# Mutating a nanobody against a Hippea TorD/DmsD family chaperone

The starting design is a 113-residue nanobody that lies across helices and loops of its target, a TorD/DmsD family molecular chaperone from Hippea. All structures and binding outcomes here are computed, not measured in a laboratory.

Target sequence: MDRPNTSPSFLAGRRAFSLDVKGLSVALGLCADLLFYPDEDIRQDLKNLFGLVNISTEEVEGLLEGLSLEDLQAHYIALFDVNRESIQCVPYESWWQKGRLMGDVAIELKDFYRSCGFDFNEDEFKMPADHVSLQIAFICRLLDEGMVDEACFMINKHTDWIGRLYSCVEQRSKIYGKLLRITLDLINDIKEGELCRRES

Starting nanobody: QVQLQESGGGLVQPGGSLRLSCAASGTSFNILNMGWYRQAPGKERELVASIINEDYAFYAESVEGRFTISRDNVKNTLYLQMNSLKPEDTAMYYCRDKFRLSWGQGTQVTVSS

Structure prediction before any mutation:
């Protein structure tokens, strides 16, 4: 005899993490850092993220076991560098929307960041405004500033492509696949939460 | 171009304190994730502390409880307050802008009796 009582949970309808808005924002900030080129050891940043989202930090050692910083850097370049002859997983929204880099999406995002009071200078960031790391960092910053409508706009308008980036990465990289999975789950928690329900 | 300049290093005795500063010039500081790193002779550079928003800081285990990272977005300055210093803290200390891959020139901290 089964005990009666609970409806099955649907993954799409449930929160992945037990974090308030501040925790979701900080977790996104850590993801933004970790999705950027690893010019230094990332072990501590991974432990900070996994601890915050309540994933065992022992998984960090498994993800990095046997990899030097140089190995991780080469892996990142092979996976994400658009200058490679073979196209890998392009980390720019404009590619997934229009099949080209540096398109109208990047201009729209640059203008949007400035309209929110954030001075964006491509010469200082060394990357276009539609890079996955910058988009996530900007969402983190909007949440931290209490600019909820703007954060929800970014999530609803400019993050769907990250699911496609994830599908590319998950078959090629355990570490970056895991990071993108966490990132997508955080975005969904915000999107389905009270903050964005009036815009969803 | 963003330029980073560390200051506040020096020679101190064990148990002493120092306050490091990192002045950033260029565009707005308020979208950046910042951190302090250190490199001792013959060792790899390691993360000491990072700050995501003004409120959230993370620390290496070796410095937790002794060091405090903070930022002033009006002055575009990152700080590291270092208390209860140990000889093992002797290193060149660098601040870093994560998204620009920028490093400062560093400031030397030497803890010696």
């Amino acid at each position: 005899m089964d005990r009666p009582n609970t409806s099955p949970s649907f993954l799409a309808g449930r929160r992945a993490f037990s974090l308030d808005v501040k925790g979701l924002s900080v977790a996104l900030g850590l993801c933004a850092d970790l999705l950027f080129y690893p010019d230094e050891d990332i072990r501590q940043d991974l432990k900070n993220l996994f601890g915050l989202v309540n994933i065992s930090t022992e998984e960090v050692e498994g993800l990095l076991e046997g990899l030097s910083l140089e190995d991780l850097q080469a892996h990142y370049i092979a996976l994400f560098d658009v200058n490679r002859e073979s196209i890998q997983c392009v980390p720019y929204e404009s590619w997934w929307q229009k099949g080209r880099l540096m398109g109208d999406v990047a201009i729209e995002l640059k203008d949007f960041y400035r309209s929110c009071g954030f001075d964006f200078n491509e010469d200082e960031f060394k990357m276009p405004a539609d890079h996955v790391s910058l988009q996530i960092a900007f969402i983190c910053r909007l949440l931290d500033e209490g600019m909820v409508d703007e954060a929800c706009f970014m999530i609803n308008k400019h993050t769907d492509w990250i699911g496609r980036l994830y599908s590319c990465v998950e078959q090629r990289s355990k570490i970056y696949g895991k990071l993108l999975r966490i990132t997508l789950d955080l975005i969904n928690d915000i999107k389905e939460g009270e903050l964005c329900r009036r815009e969803s | 171009q963003v330029q980073l300049q560390e200051s506040g290093g020096g020679l101190v005795q064990p148990g002493g304190s120092l306050r490091l500063s990192c002045a950033a010039s260029g565009t707005s500081f308020n979208i950046l994730n910042m951190g302090w790193y250190r490199q001792a002779p013959g060792k790899e550079r390691e993360l000491v502390a990072s700050i995501i928003n003004e409120d959230y800081a993370f620390y290496a285990e070796s410095v937790e409880g002794r060091f405090t990272i903070s930022r002033d977005n009006v002055k575009n300055t990152l700080y590291l307050q270092m208390n209860s210093l140990k000889p093992e803290d002797t290193a060149m200390y660098y601040c870093r802008d994560k998204f620009r891959l920028s490093w400062g020139q560093g400031t030397q901290v030497t803890v010696s009796s």

Numbering runs sequentially along each chain, without an antibody scheme. The nanobody's CDR1 loop meets target F118, D119 and F125, while CDR2 covers target K22, V26 and L30. CDR3 sets F99 in a hydrophobic pocket lined by target F36, F125 and A137, and its R96, K98 and R100 pair with target D39, D45 and E124 respectively.

Each round mutates the parent, the best design so far, and is ranked against it.

## Round 1: N53Y/Y56I

Q: What happens when CDR2 gains one tyrosine and loses another?

A: N53Y/Y56I ranks far lower. Y53 keeps the hydrogen bond to target S25 and adds packing on target V26, which I56 still touches. Binder F99 loses target L134. These modest changes do not explain so large a drop.

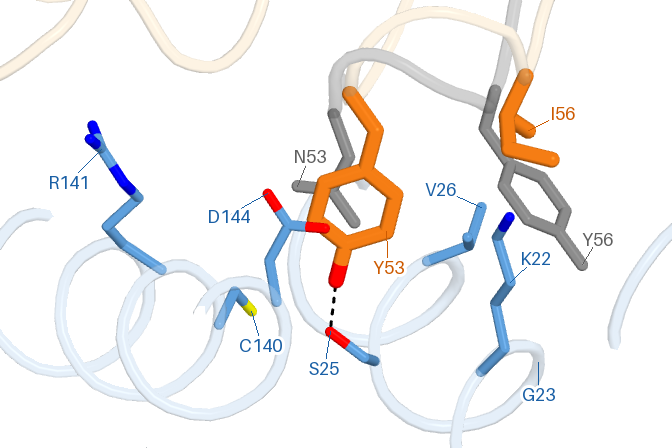
N53Y/Y56I near target K22, S25, V26 and D144, with old side chains gray, new ones orange and target residues blue. These views use one predicted model apiece and draw its polar contacts as dashes; the description keeps to bonds found in a majority of the models.

## Round 2: S28M/N53Y

Q: How does that tyrosine fare alongside a methionine in CDR1?

A: S28M/N53Y ranks lower. M28 reaches target F120 and F125, but Y53 loses the hydrogen bond to target S25. Tyrosine features in both setbacks, hinting that it fits poorly, though it is never tested alone.

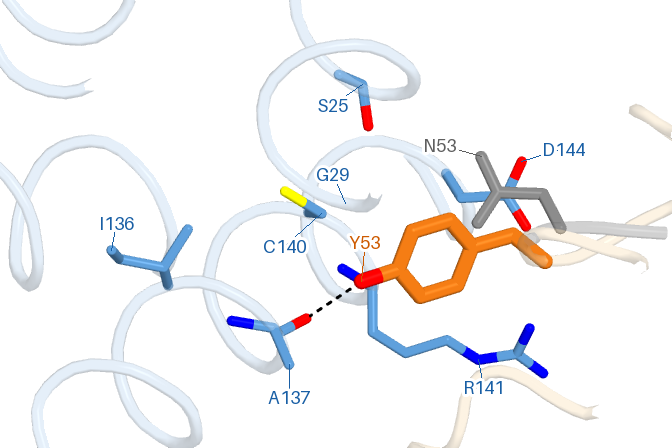
N53Y beside target S25, R141 and D144.

## Round 3: T27E/R100W

Q: What follows from an acid in CDR1 and an aromatic in CDR3?

A: The ranking falls with T27E/R100W. E27 gives up threonine's hydrogen bonds to target D119. W100 still rests on target F125 but loses arginine's salt bridge and backbone hydrogen bond to target E124. Either loss could matter.

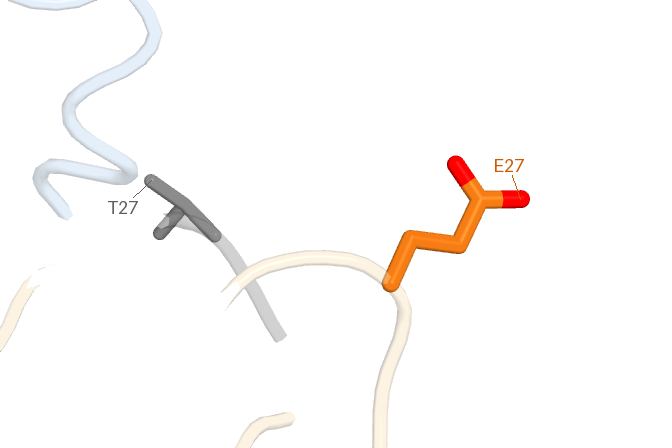
T27E, with the old binder laid onto the new pose and no target residue near enough to draw.

## Round 4: N53R/R100Y

Q: Suppose CDR2 gains an arginine while CDR3 loses one?

A: N53R/R100Y ranks far lower. The model cannot place the binder reliably, so no new contacts can be read. Tyrosine cannot form a salt bridge with target E124, and arginine may crowd position 53, but both explanations are tentative.

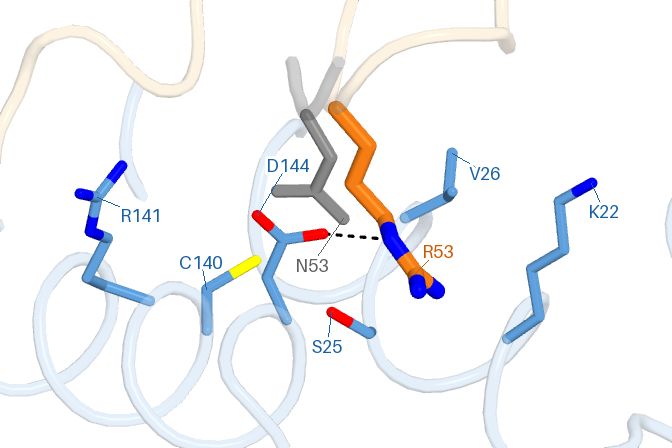
N53R near target K22, S25 and D144.

## Round 5: K98W

Q: How does tryptophan compare with lysine in CDR3?

A: K98W ranks lower. W98 packs on target A32, D33 and A137 and hydrogen-bonds to D33, while the salt bridge to target D45 disappears. The added contacts bring no reward, perhaps because the ring is too bulky for this acidic spot.

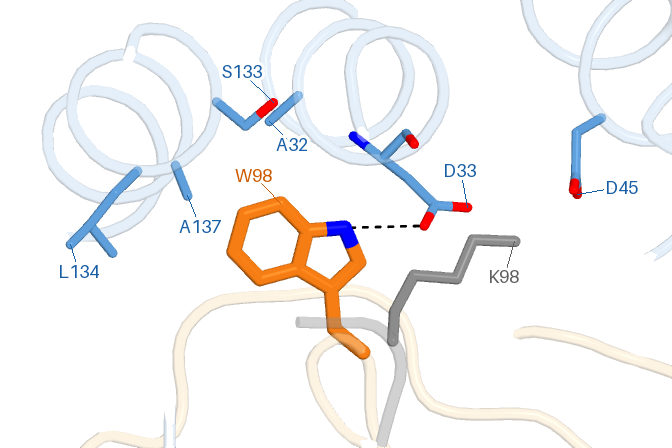
K98W among target A32, D33, D45 and A137.

## Round 6: N53A

Q: What if this CDR2 side chain shrinks to a methyl group?

A: N53A ranks about level, so the parent stays. Alanine still touches target D144 but cannot hydrogen-bond to target S25, which suggests that bond is dispensable.

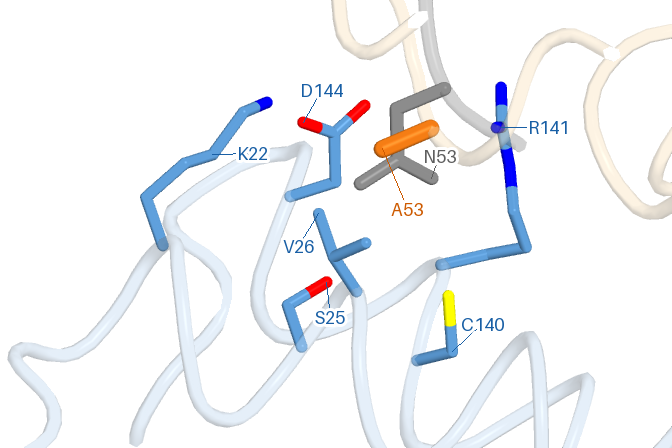
N53A beside target S25 and D144.

## Round 7: I31L

Q: Where does swapping a CDR1 isoleucine for its isomer lead?

A: I31L ranks higher and becomes the parent. I31 only grazes target F125, F138 and R141, and L31 makes no consistent contact here. Binder F99 picks up target M127, but it does so in lower-ranked designs too, so the contacts leave the gain unexplained.

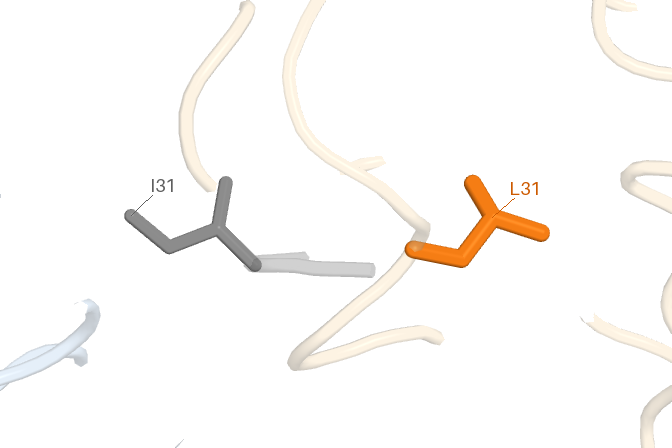
I31L, with the old binder overlaid on the new pose and no target residue close enough to show.

## Round 8: S28T/R96H

Q: What comes of threonine in CDR1 with histidine in CDR3?

A: S28T/R96H ranks higher, and both mutations carry forward. Position 28 trades packing on target F125 for packing on target D119 and a hydrogen bond to its backbone. H96 replaces the salt bridge to target D39 with a hydrogen bond, and framework R45 gains a bridge to target E40. Neither mutation can be credited alone.

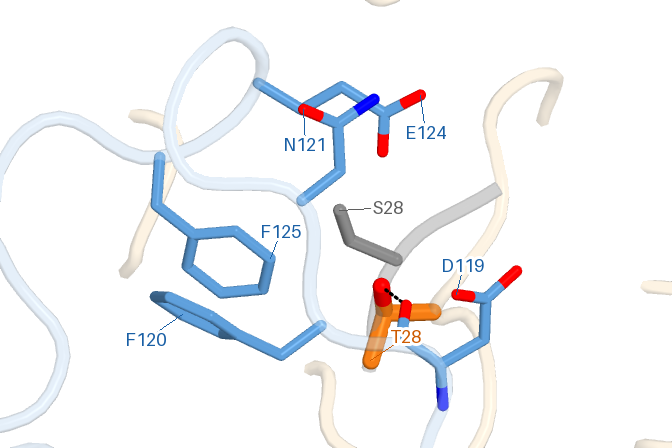
S28T near target D119, F120 and F125.

## Round 9: T28S/N53V

Q: What does restoring serine in CDR1 do, with valine in CDR2?

A: T28S/N53V leaves the ranking about unchanged and is not kept. S28 hydrogen-bonds to the backbone at target D119 and N121. V53, like alanine, touches target D144 without bonding to target S25. Both positions seem to accept more than one small residue.

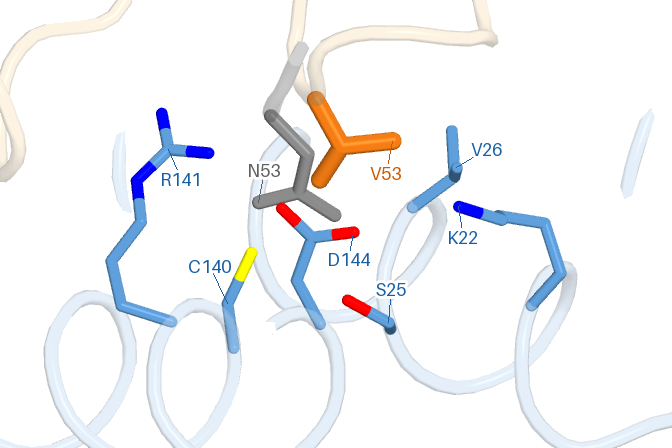
N53V beside target S25, V26 and D144.

## Round 10: K98P

Q: How does proline fare in CDR3?

A: K98P roughly ties with the parent, which stays. P98 only brushes target D33 and F36, giving up lysine's bond to the target Y37 backbone and its salt bridge, by now with target D39. The charge seems optional, so bulk better explains tryptophan's result.

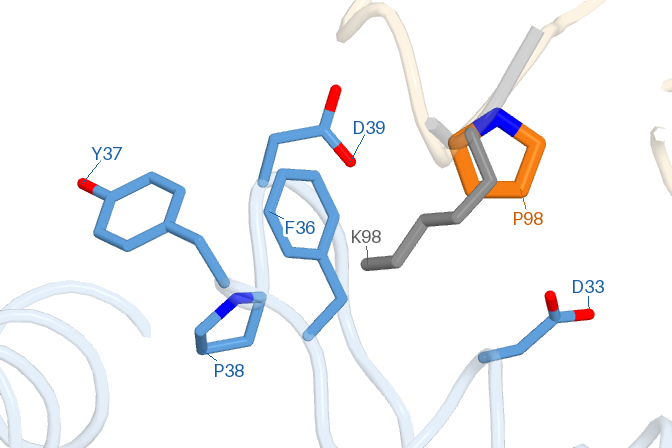
K98P near target D33, F36, Y37 and D39.

## Round 11: N53V/F99L

Q: What happens when valine in CDR2 accompanies leucine in CDR3?

A: N53V/F99L ranks higher and is the new parent. V53 packs on target K22 and D144. L99 keeps target F36 and F125 but releases A32, M127 and A137, while binder N33 gains a bond to the target G29 backbone. A smaller residue may let the loops settle better, although F99L is not tested alone.

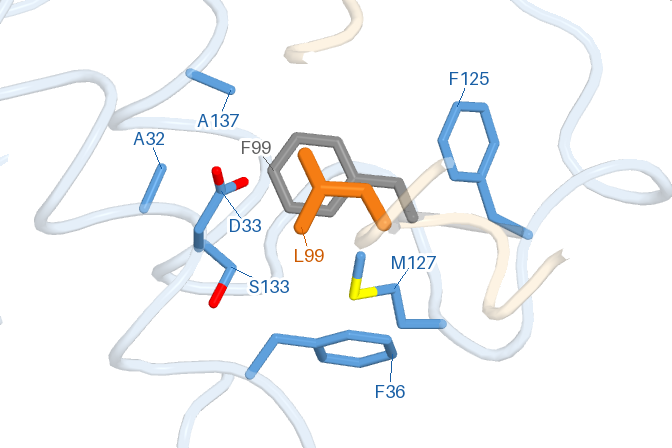
F99L among target A32, F36, F125 and A137.

## Round 12: R100K/L101W

Q: What about lysine and tryptophan side by side in CDR3?

A: R100K/L101W comes out lower. K100 preserves the salt bridge to target E124, and W101 adds target K126 to leucine's contacts. However, binder N33 and I52 both lose hydrogen bonds to target R141, suggesting a shift that spreads beyond CDR3.

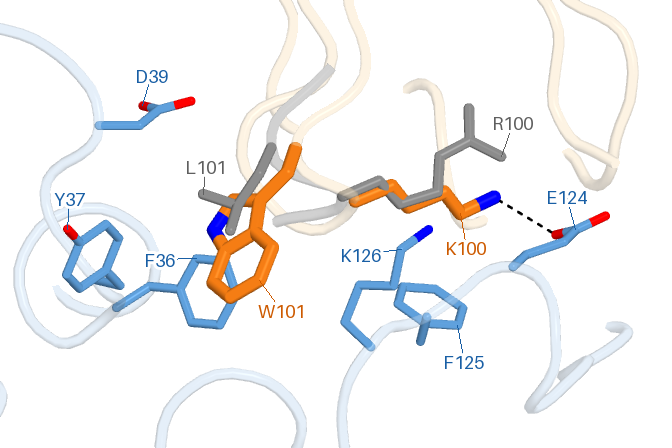
R100K/L101W against target F36, Y37, D39, E124 and F125.

## Round 13: T27E/V53A

Q: How does glutamate in CDR1 fare when paired with alanine in CDR2?

A: T27E/V53A ranks about the same and is set aside. E27 loses threonine's bond to target D119 and sits near its like charge. A53 lets go of target K22, while binder E54 gains a possibly compensating salt bridge to target R141. This tolerance of T27E casts suspicion on R100W in round 3.

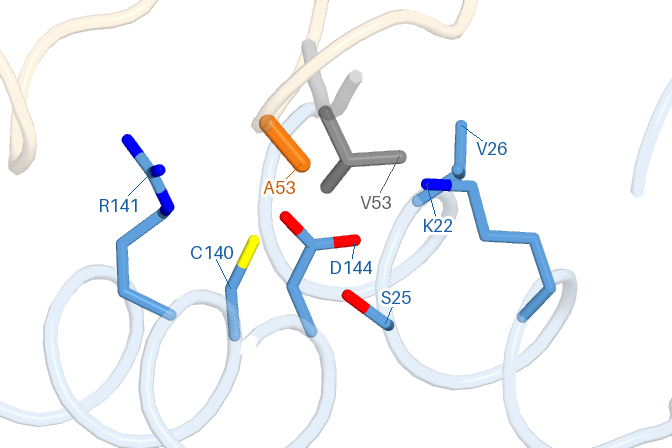
V53A near target K22, R141 and D144.

## Round 14: G26Q/F58W

Q: What results from enlarging one residue each in CDR1 and CDR2?

A: G26Q/F58W ranks lower. Q26, like glycine, hardly reaches target E124. W58 keeps target N48 but exchanges the hydrophobic V26 and L30 for polar Q44, plausibly a poor trade. Losing glycine's flexibility may also contribute.

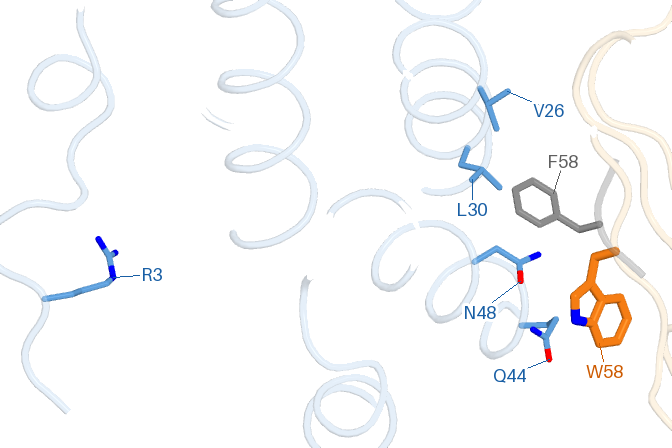
F58W near target V26, L30, Q44 and N48.

## Round 15: L31W/I52Q

Q: And tryptophan in CDR1 with glutamine in CDR2?

A: L31W/I52Q lands lower. In this parent, L31 packs on target F118, F125 and F138. W31 adds A137 and R141, but binder T28 loses its aromatic partners, possibly through crowding. Q52 hydrogen-bonds to target D33, yet loses target G29 and R141 and puts a polar group against a hydrophobic patch.

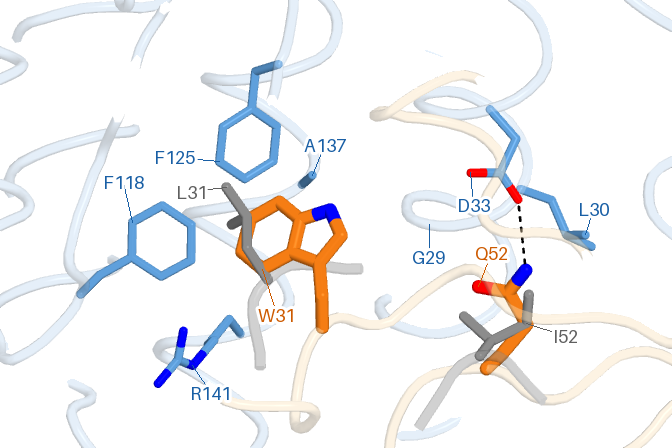
L31W/I52Q among target L30, D33, F118, F125 and R141.

## Round 16: H96R/L99F

Q: What if two CDR3 positions return to their starting residues?

A: H96R/L99F ranks far lower. R96 regains its salt bridge to target D39, and F99 again reaches target A32, S133, L134 and A137. Meanwhile, binder N33 loses target R141 and binder R45 loses target E40. At least one of H96 and L99 evidently matters, perhaps by letting neighboring contacts form.

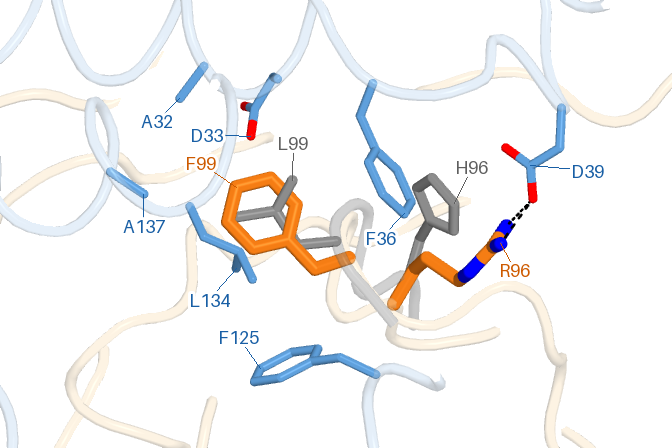
H96R/L99F near target A32, F36, D39, F125 and A137.

## Round 17: I52M/Y56V

Q: How do two hydrophobic substitutions in CDR2 fare?

A: I52M/Y56V drops far lower. M52 loses target V26 and the backbone-mediated bond to target R141. V56 keeps V26 but no longer reaches target M1 or K22. Round 1 also replaces Y56 and falls steeply, so its broad ring may be important.

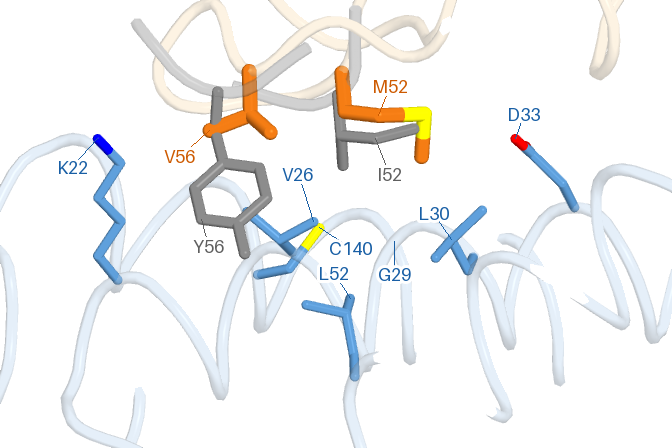
I52M/Y56V beside target K22, V26, G29 and L30.

## Round 18: G26R

Q: What does arginine do in place of the CDR1 glycine?

A: G26R ranks lower. R26 finds no stable partner, even with target E124 in the vicinity, and binder T27 loses hydrogen bonds to target D119 and E124. As glutamine here also accompanies a decline, the loop may need glycine's backbone freedom.

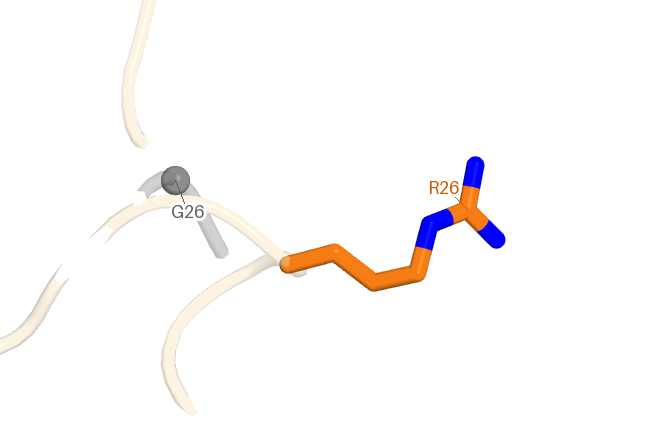
G26R, with the old binder superimposed on the new pose and no target residue within drawing range.

## The final design

The best design is the parent from round 11, carrying S28T/I31L/N53V/R96H/F99L. It ranks far higher than the start, and its interface is predicted with confidence.

Final nanobody: QVQLQESGGGLVQPGGSLRLSCAASGTTFNLLNMGWYRQAPGKERELVASIIVEDYAFYAESVEGRFTISRDNVKNTLYLQMNSLKPEDTAMYYCHDKLRLSWGQGTQVTVSS

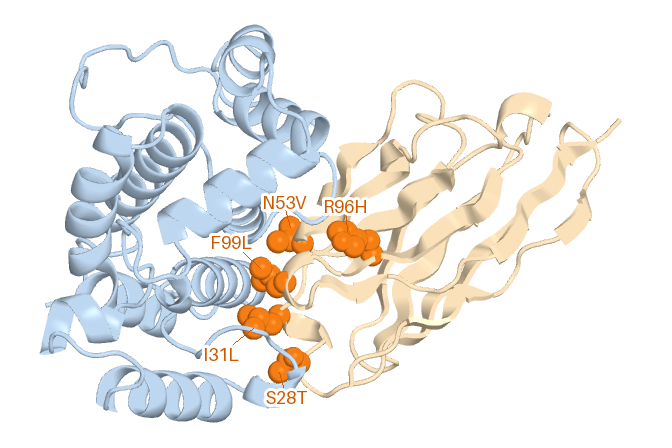
The whole final complex, with the target pale blue, the binder pale orange and side chains that differ from the start as orange spheres.

## What this target wants

The predictions favor moderately sized hydrophobic side chains on the target's aromatic surface: binder L31 on F118, F125 and F138, and binder L99 on F36 and F125. Over the target's V26 helix, they favor keeping binder I52, Y56 and F58, with a small residue at 53.

Along the acidic edge, they favor binder R100 against target E124 and H96 against target D39. Binder T27 and T28 supply hydrogen bonds around target D119 and E124, although both tolerate some change, as does K98.

The predictions argue against replacing binder G26, putting large residues at 53 or aromatics at 100, and adding bulk merely to make contacts: every design with a new tryptophan ranks lower. Most of these preferences come from paired mutations, so they remain inferences about individual positions.